# Shaping an antibody Fv against S100-A10

The target is protein S100-A10: MPSQLEHAMETLMFTFHKYAGDKEHLAKEDLRALMDKEFPGFLENQRDPNALDRILRDVEQSRDGRVGFQGFFSLVAGLTIACN

The starting antibody Fv: VH: EVQLVESGGGVVQPGGSLRLSCVASGFTVKDYGMNWVRQAPGKGLEWVAFVRSDGNRKYYAESVRGRFTISRDDSKNTVFLQMDSLRPEDTAIYYCAKTKHKGSTFPFSFKAEHWGQGTLVTVSS VL: QSALTQPASVSGSPGQSITISCTGTSSIIENKLGVSWYRQHPGEAPKAIIFDNSKRPSGISNRFSGSKFGNTASLTISGLQAEDEADYYCAALESPSNVLFGGGTKVTVL

Backbone model:
């Protein structure tokens, strides 16, 4: 039976694939959908129309506008740290 | 030709146990995630369990969690469902189903490409 | 009772087109995990007819097409034929531990 931490890790992986699909990366529009659904209000509260582009730049791996699981995990880690 | 053949069904009393087998041919079970799906008489389909291709993660419907155990024996190209503490509501045809995609990617995609013929489990007193 | 709602039955005449709906929540349908569709003739095992909302497996007639809009996935059968008479189920993921099937739709060819 998985621990609560293991379950949380499975939830993160599931959430990523919910928005990335079989292509296994998030494009900008996938990242927007993820942010709007999983962190409602967050982008609006940044008071910056370019907030999504800044986030994308911070988490993309190869400057190709694509966010793999590692970049997604970094985003979640950054948000978690900010809330701690 | 891909085939899945389920066996091990039968009639048991409530509280009893059964072990179902799903023998695969025409593909290597090791490479694929595998599902069990059941269908009560006259009812729709209900997902039961899934095991990843690497065998390290297993997933169960809430209705069977703690009572059923999915497993694989890749050397025999076979998947099993151990069913314990059986209840009358577990009465169903049990199908084994092969996932569409190979690999080590996260298995949270229900794409049952090939299905077996099913094996009947009847739980009655 | 199912979190994916399908009509209990749909009927059509030979040659017509019919559409089967599968409605869920945005967390179940509006995502990239995809909806799949399965056909089951009486007394037989289910057979996959659509993956990923709209992709047909090898050997499935192009008379079958799938689409998705909002919280609803749809299966359309064009050029309805007698062999299309069967039960049809949609499936989608809610969580790693919760693969959902719709309640099924009986298609009758008049």

The site is largely helical. Target H7, E10, T11, M13, F14, H17, K18, Y19 and A20 offer a mixture of nonpolar, polar and charged surfaces. A mostly charged loop follows, from G21 to E24, and M1 and the helical residues D30 and K37 complete the site.

Binder residues carry the prefix VH or VL, and residues without it belong to the target. Numbering runs sequentially along each chain and follows no antibody convention. All structures and binding changes here are computational predictions, not observations. Each candidate is built on and compared with the reference, the best design so far. At first that is the starting Fv, which has no reliably predicted placement on the target.

## 1. VH K30→S / VH F106→G

With VH K30→S in CDR-H1 and VH F106→G in CDR-H3, the modelled interface is essentially unchanged. Both edits remove a large side chain, and neither new residue keeps steady contact with the target. The starting Fv remains the reference.

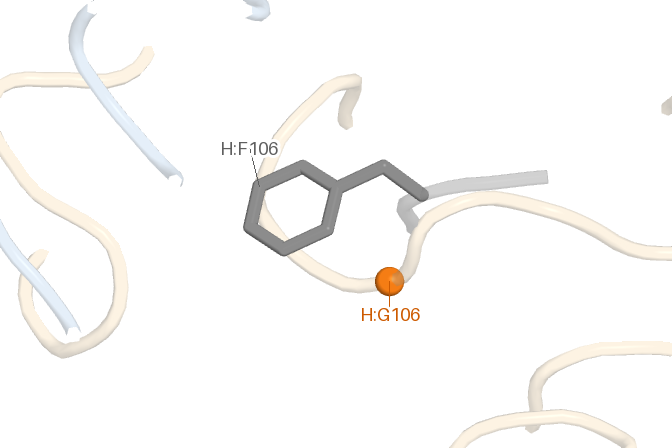
VH F106→G, with the old binder laid onto the new pose, shows the old side chain in gray and the new residue in orange, while target residues, blue in close-ups, are too distant to appear. In every panel, a dashed line is a polar contact in that particular model; the text goes by what most predictions agree on, which may be fewer bonds.

## 2. VH F108→Y / VL N31→T

This candidate pairs VH F108→Y in CDR-H3 with VL N31→T in CDR-L1, and the modelled interface improves. The Fv now has a defined pose, with VH Y108 against target F14 and H17, and VL T31 against K18.

Tyrosine keeps an aromatic face for the target's rings while adding a polar tip, and threonine offers a methyl group that could suit lysine's hydrocarbon stem. Either edit may be responsible, and both enter the reference.

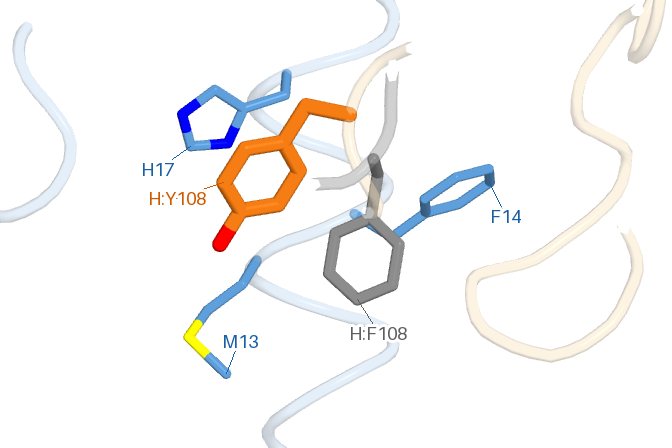
VH F108→Y is shown beside target M13, F14 and H17.

## 3. VH F106→R / VH S109→K / VL I28→V

After VH F106→R / VH S109→K in CDR-H3 and VL I28→V in CDR-L1, the modelled interface improves. VH K109 forms a salt bridge with target D22, where the short serine had no lasting contact. The other edited positions engage the target neither before nor after.

Elsewhere, target K37 gains a salt bridge with VL E30 and loses a hydrogen bond with VL S26. Better charge pairing is a plausible explanation, though no edit is tested alone. All three are kept.

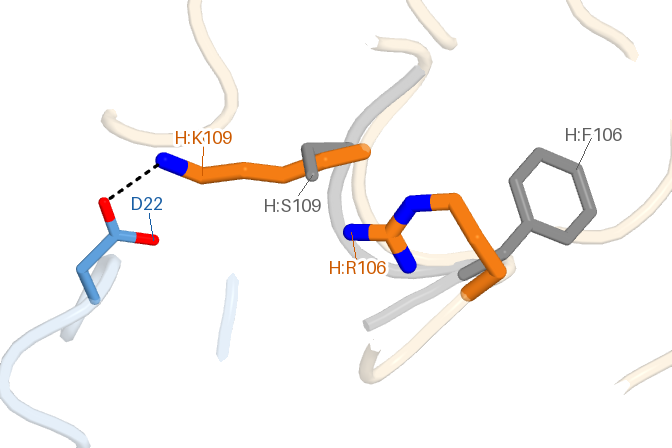
VH F106→R / VH S109→K are drawn with target D22.

## 4. VL L93→Y

The single edit VL L93→Y, in CDR-L3, improves the modelled interface. Leucine and tyrosine both rest against target F14, but a ring may fit that aromatic neighbour better.

The effects spread: VH R106 and VH K109 gain salt bridges with target E10 and E24 respectively, VL S26 regains its hydrogen bond to K37, and VH Y108 loses contact with M13. The gain belongs to this edit, although it may arise partly through a shift of the whole Fv. VL Y93 is carried forward.

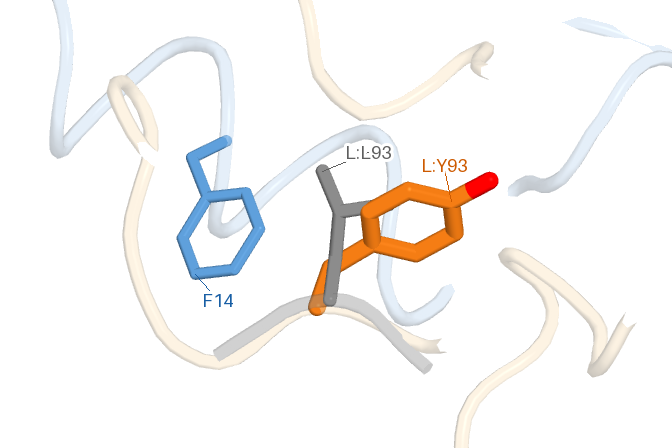
VL L93→Y appears next to target F14.

## 5. VH D54→N / VL S97→D

VH D54→N in CDR-H2 and VL S97→D in CDR-L3 leave the modelled interface about level. VH position 54 has no steady target partner with either residue. VL D97 just grazes target H7, which the serine did not engage. These charge changes seem too peripheral to matter here, and neither is kept.

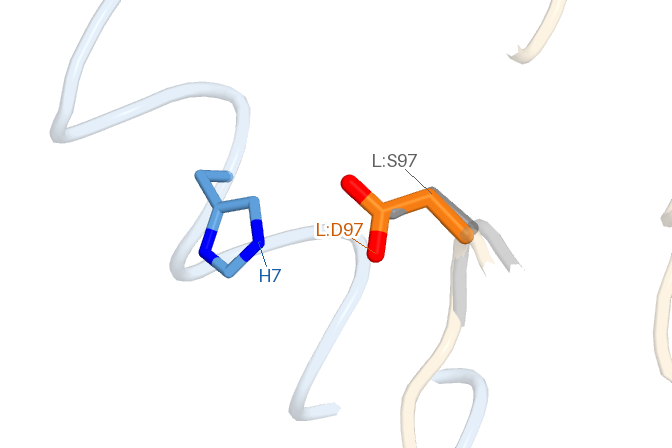
VL S97→D is shown with target H7.

## 6. VH Y108→Q / VL T31→Y

Under VH Y108→Q / VL T31→Y, the modelled interface deteriorates sharply, and the Fv can no longer be placed with confidence. Glutamine removes the ring that lay against target F14 and H17, while tyrosine puts a much larger group where threonine met K18. Lost packing, crowding or both could be the cause. The reference stands.

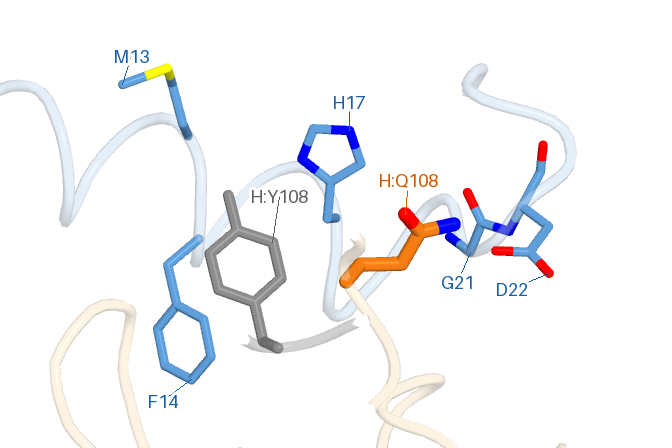
VH Y108→Q is laid onto the earlier design's pose, among target M13, F14, H17, G21 and D22.

## 7. VL K32→L

VL K32→L changes one CDR-L1 residue, and the modelled interface deteriorates severely, leaving no dependable pose. In the reference, this lysine forms a salt bridge with target D30, lies against Y19 and A20, and shares a backbone hydrogen bond with K18.

Leucine could in principle keep the backbone bond, but it cannot pair with D30. The lysine's charge and reach therefore seem to outweigh any repulsion from nearby target K23. VL K32 stays.

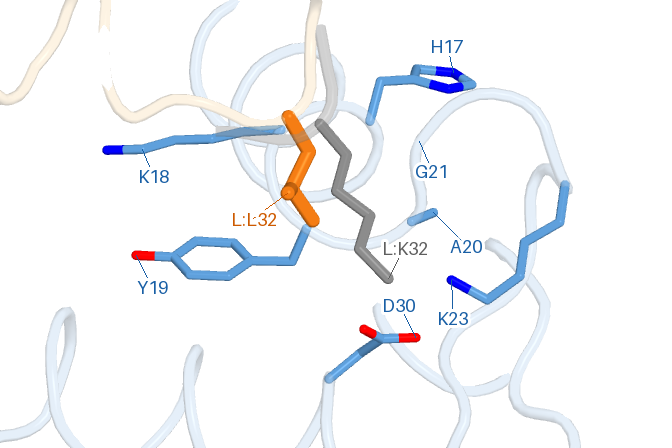
VL K32→L is surrounded by target H17, K18, Y19, A20, G21, K23 and D30.

## 8. VH K100→R / VL Y93→L

When VH K100→R in CDR-H3 accompanies VL Y93→L, the modelled interface deteriorates. VH position 100 makes no steady contact either way. VL L93 still meets target F14, and VH Y108 gains a hydrogen bond to E10, but the salt bridges from VH R106 to E10 and VH K109 to E24 disappear.

This mirrors candidate 4 and points to the loss of tyrosine, although the arginine may contribute. Both edits are dropped.

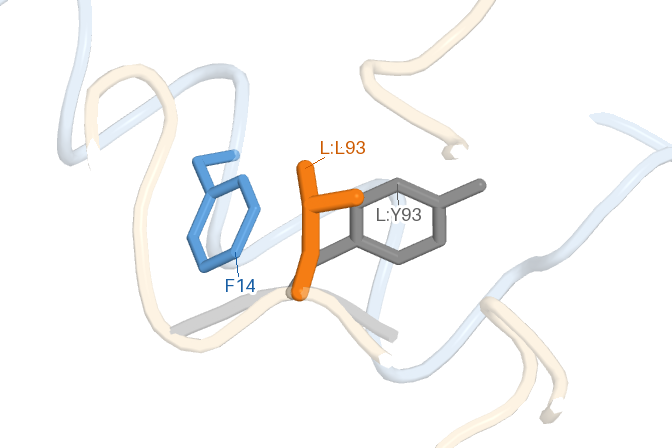
VL Y93→L is drawn beside target F14.

## 9. VH Y59→D / VL L33→F

With VH Y59→D in CDR-H2 and VL L33→F in CDR-L1, the modelled interface deteriorates greatly, and the pose becomes uncertain. VH Y59 lay against target E10 and hydrogen-bonded to it, so aspartate would bring acid near acid. VL L33 fitted among F14, H17 and K18, where a larger, rigid ring may lack room. The two effects cannot be separated, and neither edit is retained.

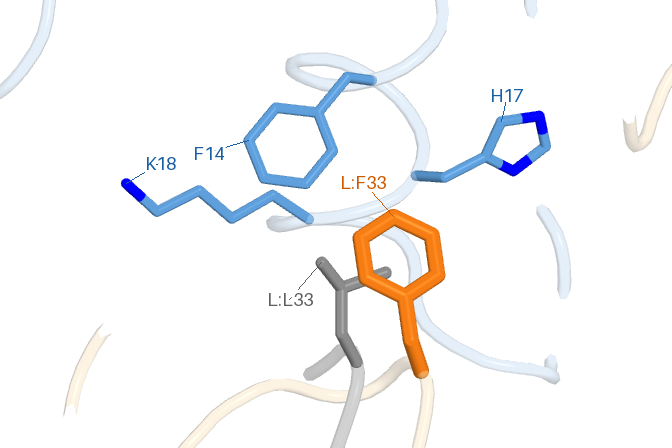
VL L33→F is shown with target F14, H17 and K18.

## 10. VH Y59→W / VH Y108→V

VH Y59→W / VH Y108→V replaces two tyrosines, and the modelled interface deteriorates steeply, with no trustworthy placement. Tryptophan is bulkier and lacks the hydroxyl that VH Y59 offers target E10. Valine is hydrophobic but probably too short to span F14 and H17 as VH Y108 does. The reference keeps both tyrosines.

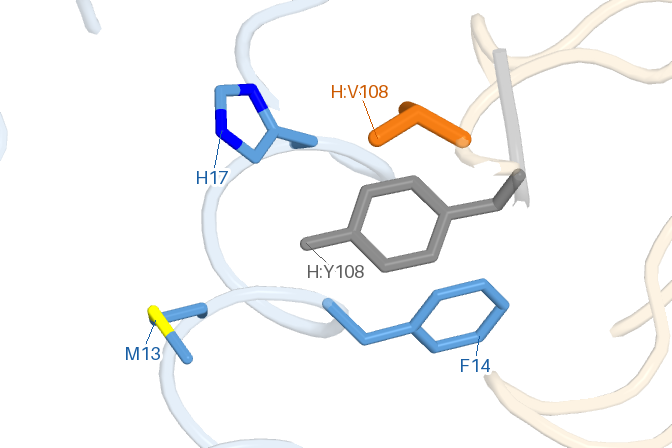
VH Y108→V appears with target M13, F14 and H17.

## 11. VH T105→G / VL S97→D

Combining VH T105→G in CDR-H3 with VL S97→D improves the modelled interface. The old residues had no steady contacts, and the new ones only brush target E24 and H7 respectively.

The main changes lie elsewhere. VH P107 settles against H17, and VH Y108 now leans on E10 and hydrogen-bonds to it. Salt bridges are lost from VH R106 to E10, VH K109 to E24 and VH K111 to D22.

Glycine may let CDR-H3 bend into a closer fit. The neutral result of candidate 5, which also carried VL S97→D, supports this reading without proving it. Both edits join the reference.

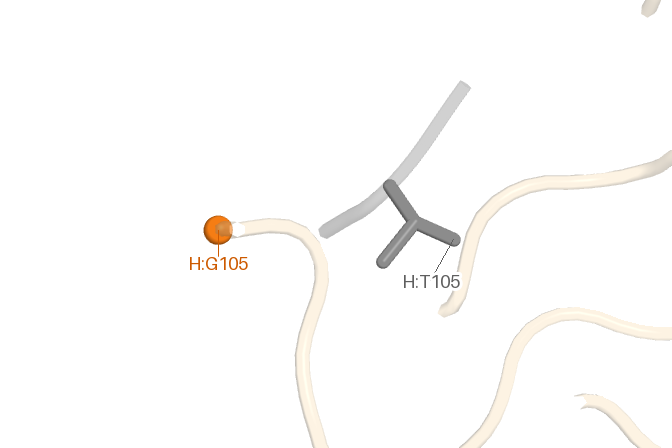
VH T105→G is shown with the old binder laid onto the new pose and no target residue near enough to draw.

## 12. VH Y59→H / VH Y108→H

After VH Y59→H / VH Y108→H, the modelled interface deteriorates markedly. VH H59 scarcely reaches target E10, and VH H108 keeps F14 but gives up E10, M13 and H17. Neither preserves its tyrosine's hydrogen bond.

Histidine is aromatic and can donate a hydrogen bond, yet it seems too short here. A new salt bridge between VH R106 and E24 does not compensate, and the edits are discarded.

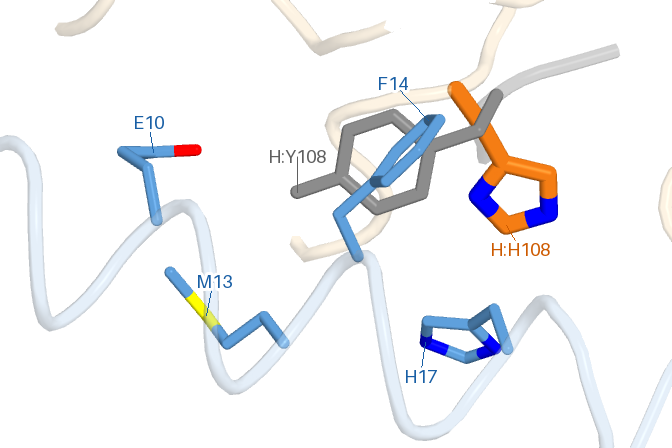
VH Y108→H is drawn with target E10, M13, F14 and H17.

## 13. VH R57→F / VH K109→S / VL P96→F

The edits are VH R57→F in CDR-H2, VH K109→S in CDR-H3 and VL P96→F in CDR-L3; the modelled interface deteriorates. The VH edits remove salt bridges with target E10 and D22 respectively. VH Y59 also loses its packing against E10, VH Y108 its hydrogen bond there, and VH P107 its contact with H17.

VL F96 adds H7 and T11 to the proline's contacts with E10 and F14, and VL S27 gains a backbone hydrogen bond to K18. Wider coverage apparently fails to repay the losses, so the reference is unchanged.

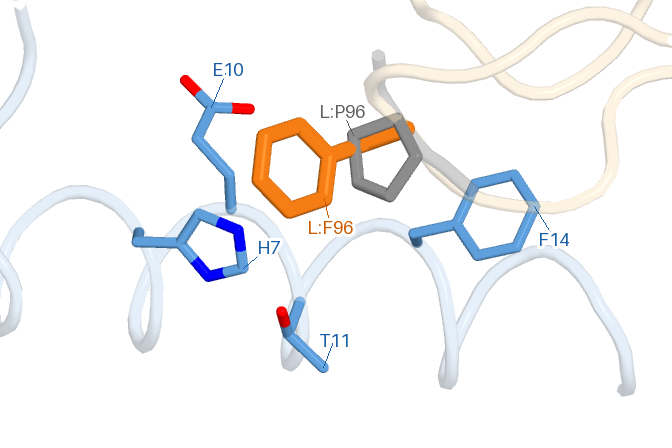
VL P96→F lies beside target H7, E10, T11 and F14.

## 14. VH R106→E / VH Y108→F

With VH R106→E / VH Y108→F, the modelled interface deteriorates. Phenylalanine still covers target M13, F14 and H17 but, lacking the hydroxyl, loses the hydrogen bond and packing with E10. Where VH R106 only skimmed D22, glutamate presses a like charge against it. Either change could account for the decline, and neither is adopted.

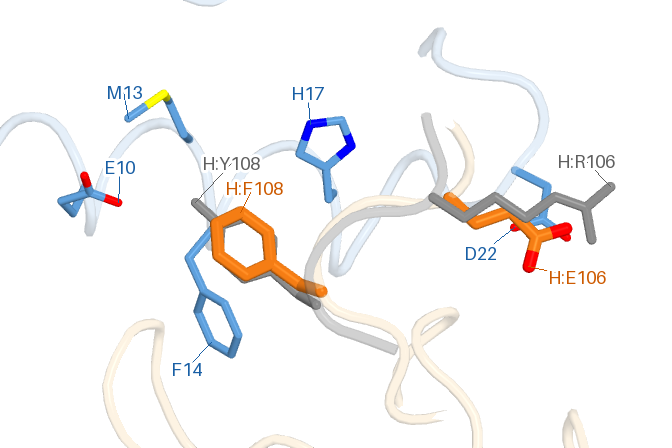
VH R106→E / VH Y108→F are shown with target E10, M13, F14, H17 and D22.

## 15. VH G105→N / VH Y108→M

This candidate carries VH G105→N / VH Y108→M, and its modelled interface deteriorates heavily. Methionine retains only target F14 among the tyrosine's partners, suggesting that a flexible chain is a poor substitute for that ring. VH N105 lightly touches H17 as well as E24 and may restrict the loop. VH R57 gains packing against E10, but the reference holds.

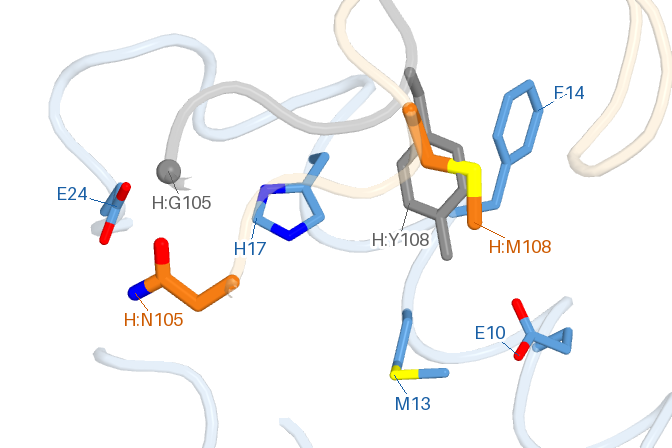
VH G105→N / VH Y108→M appear with target E10, M13, F14, H17 and E24.

## 16. VH G105→L / VL S95→N

Following VH G105→L and the CDR-L3 edit VL S95→N, the modelled interface deteriorates sharply. Leucine loses glycine's faint contact with target E24, VL position 95 grazes F14 as before, and VH R106 gains a salt bridge with E24.

These contacts do not explain so large a decline. A need for glycine's backbone freedom would fit candidates 11 and 15 too, but VH position 105 is never edited alone. Neither edit is kept.

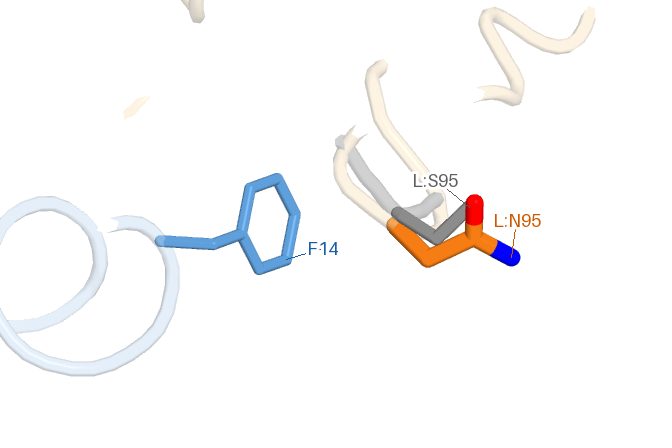
VL S95→N is drawn next to target F14.

## The resulting design

Candidate 11 is the best overall: VH: EVQLVESGGGVVQPGGSLRLSCVASGFTVKDYGMNWVRQAPGKGLEWVAFVRSDGNRKYYAESVRGRFTISRDDSKNTVFLQMDSLRPEDTAIYYCAKTKHKGSGRPYKFKAEHWGQGTLVTVSS VL: QSALTQPASVSGSPGQSITISCTGTSSVIETKLGVSWYRQHPGEAPKAIIFDNSKRPSGISNRFSGSKFGNTASLTISGLQAEDEADYYCAAYESPDNVLFGGGTKVTVL

It carries VH T105→G / F106→R / F108→Y / S109→K and VL I28→V / N31→T / L93→Y / S97→D. Its modelled interface improves greatly over the start, though it is predicted with only moderate confidence.

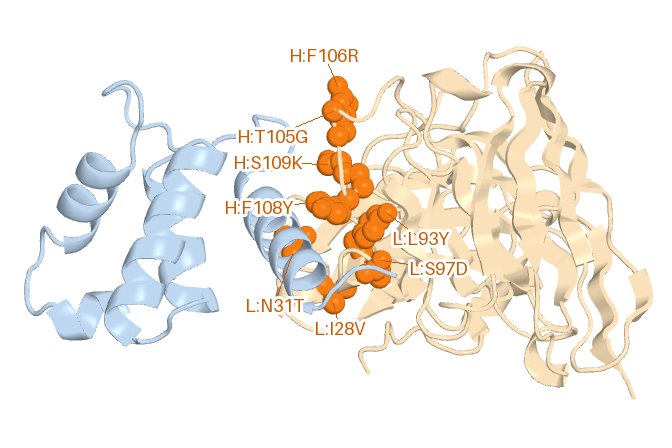
The whole final complex shows the target in pale blue and the binder in pale orange, with side chains that differ from the start as orange spheres.

## What S100-A10 wants from a binder

The predictions favor close packing around target F14, H17 and K18. Tyrosine suits VH position 108, covering M13, F14 and H17 while hydrogen-bonding to E10, and it outperforms leucine at VL position 93. VH P107, VL T31, VL L33 and VL P96 complete this patch with compact side chains.

Around it, the predictions favor complementary polar partners: VH R57 and VH Y59 for target E10, VH K109 for D22, VL K32 for D30 and VL E30 for K37. Of these, only VL K32 is tested alone. Glycine appears preferable at VH position 105.

They argue against exchanging VL K32 for a hydrophobic residue such as leucine. With less certainty, because the edits come in groups, they also disfavor replacing VH Y59 or VH Y108, removing the charges of VH R57 and VH K109, enlarging VL T31 or VL L33, and placing acidic side chains beside target E10 or D22.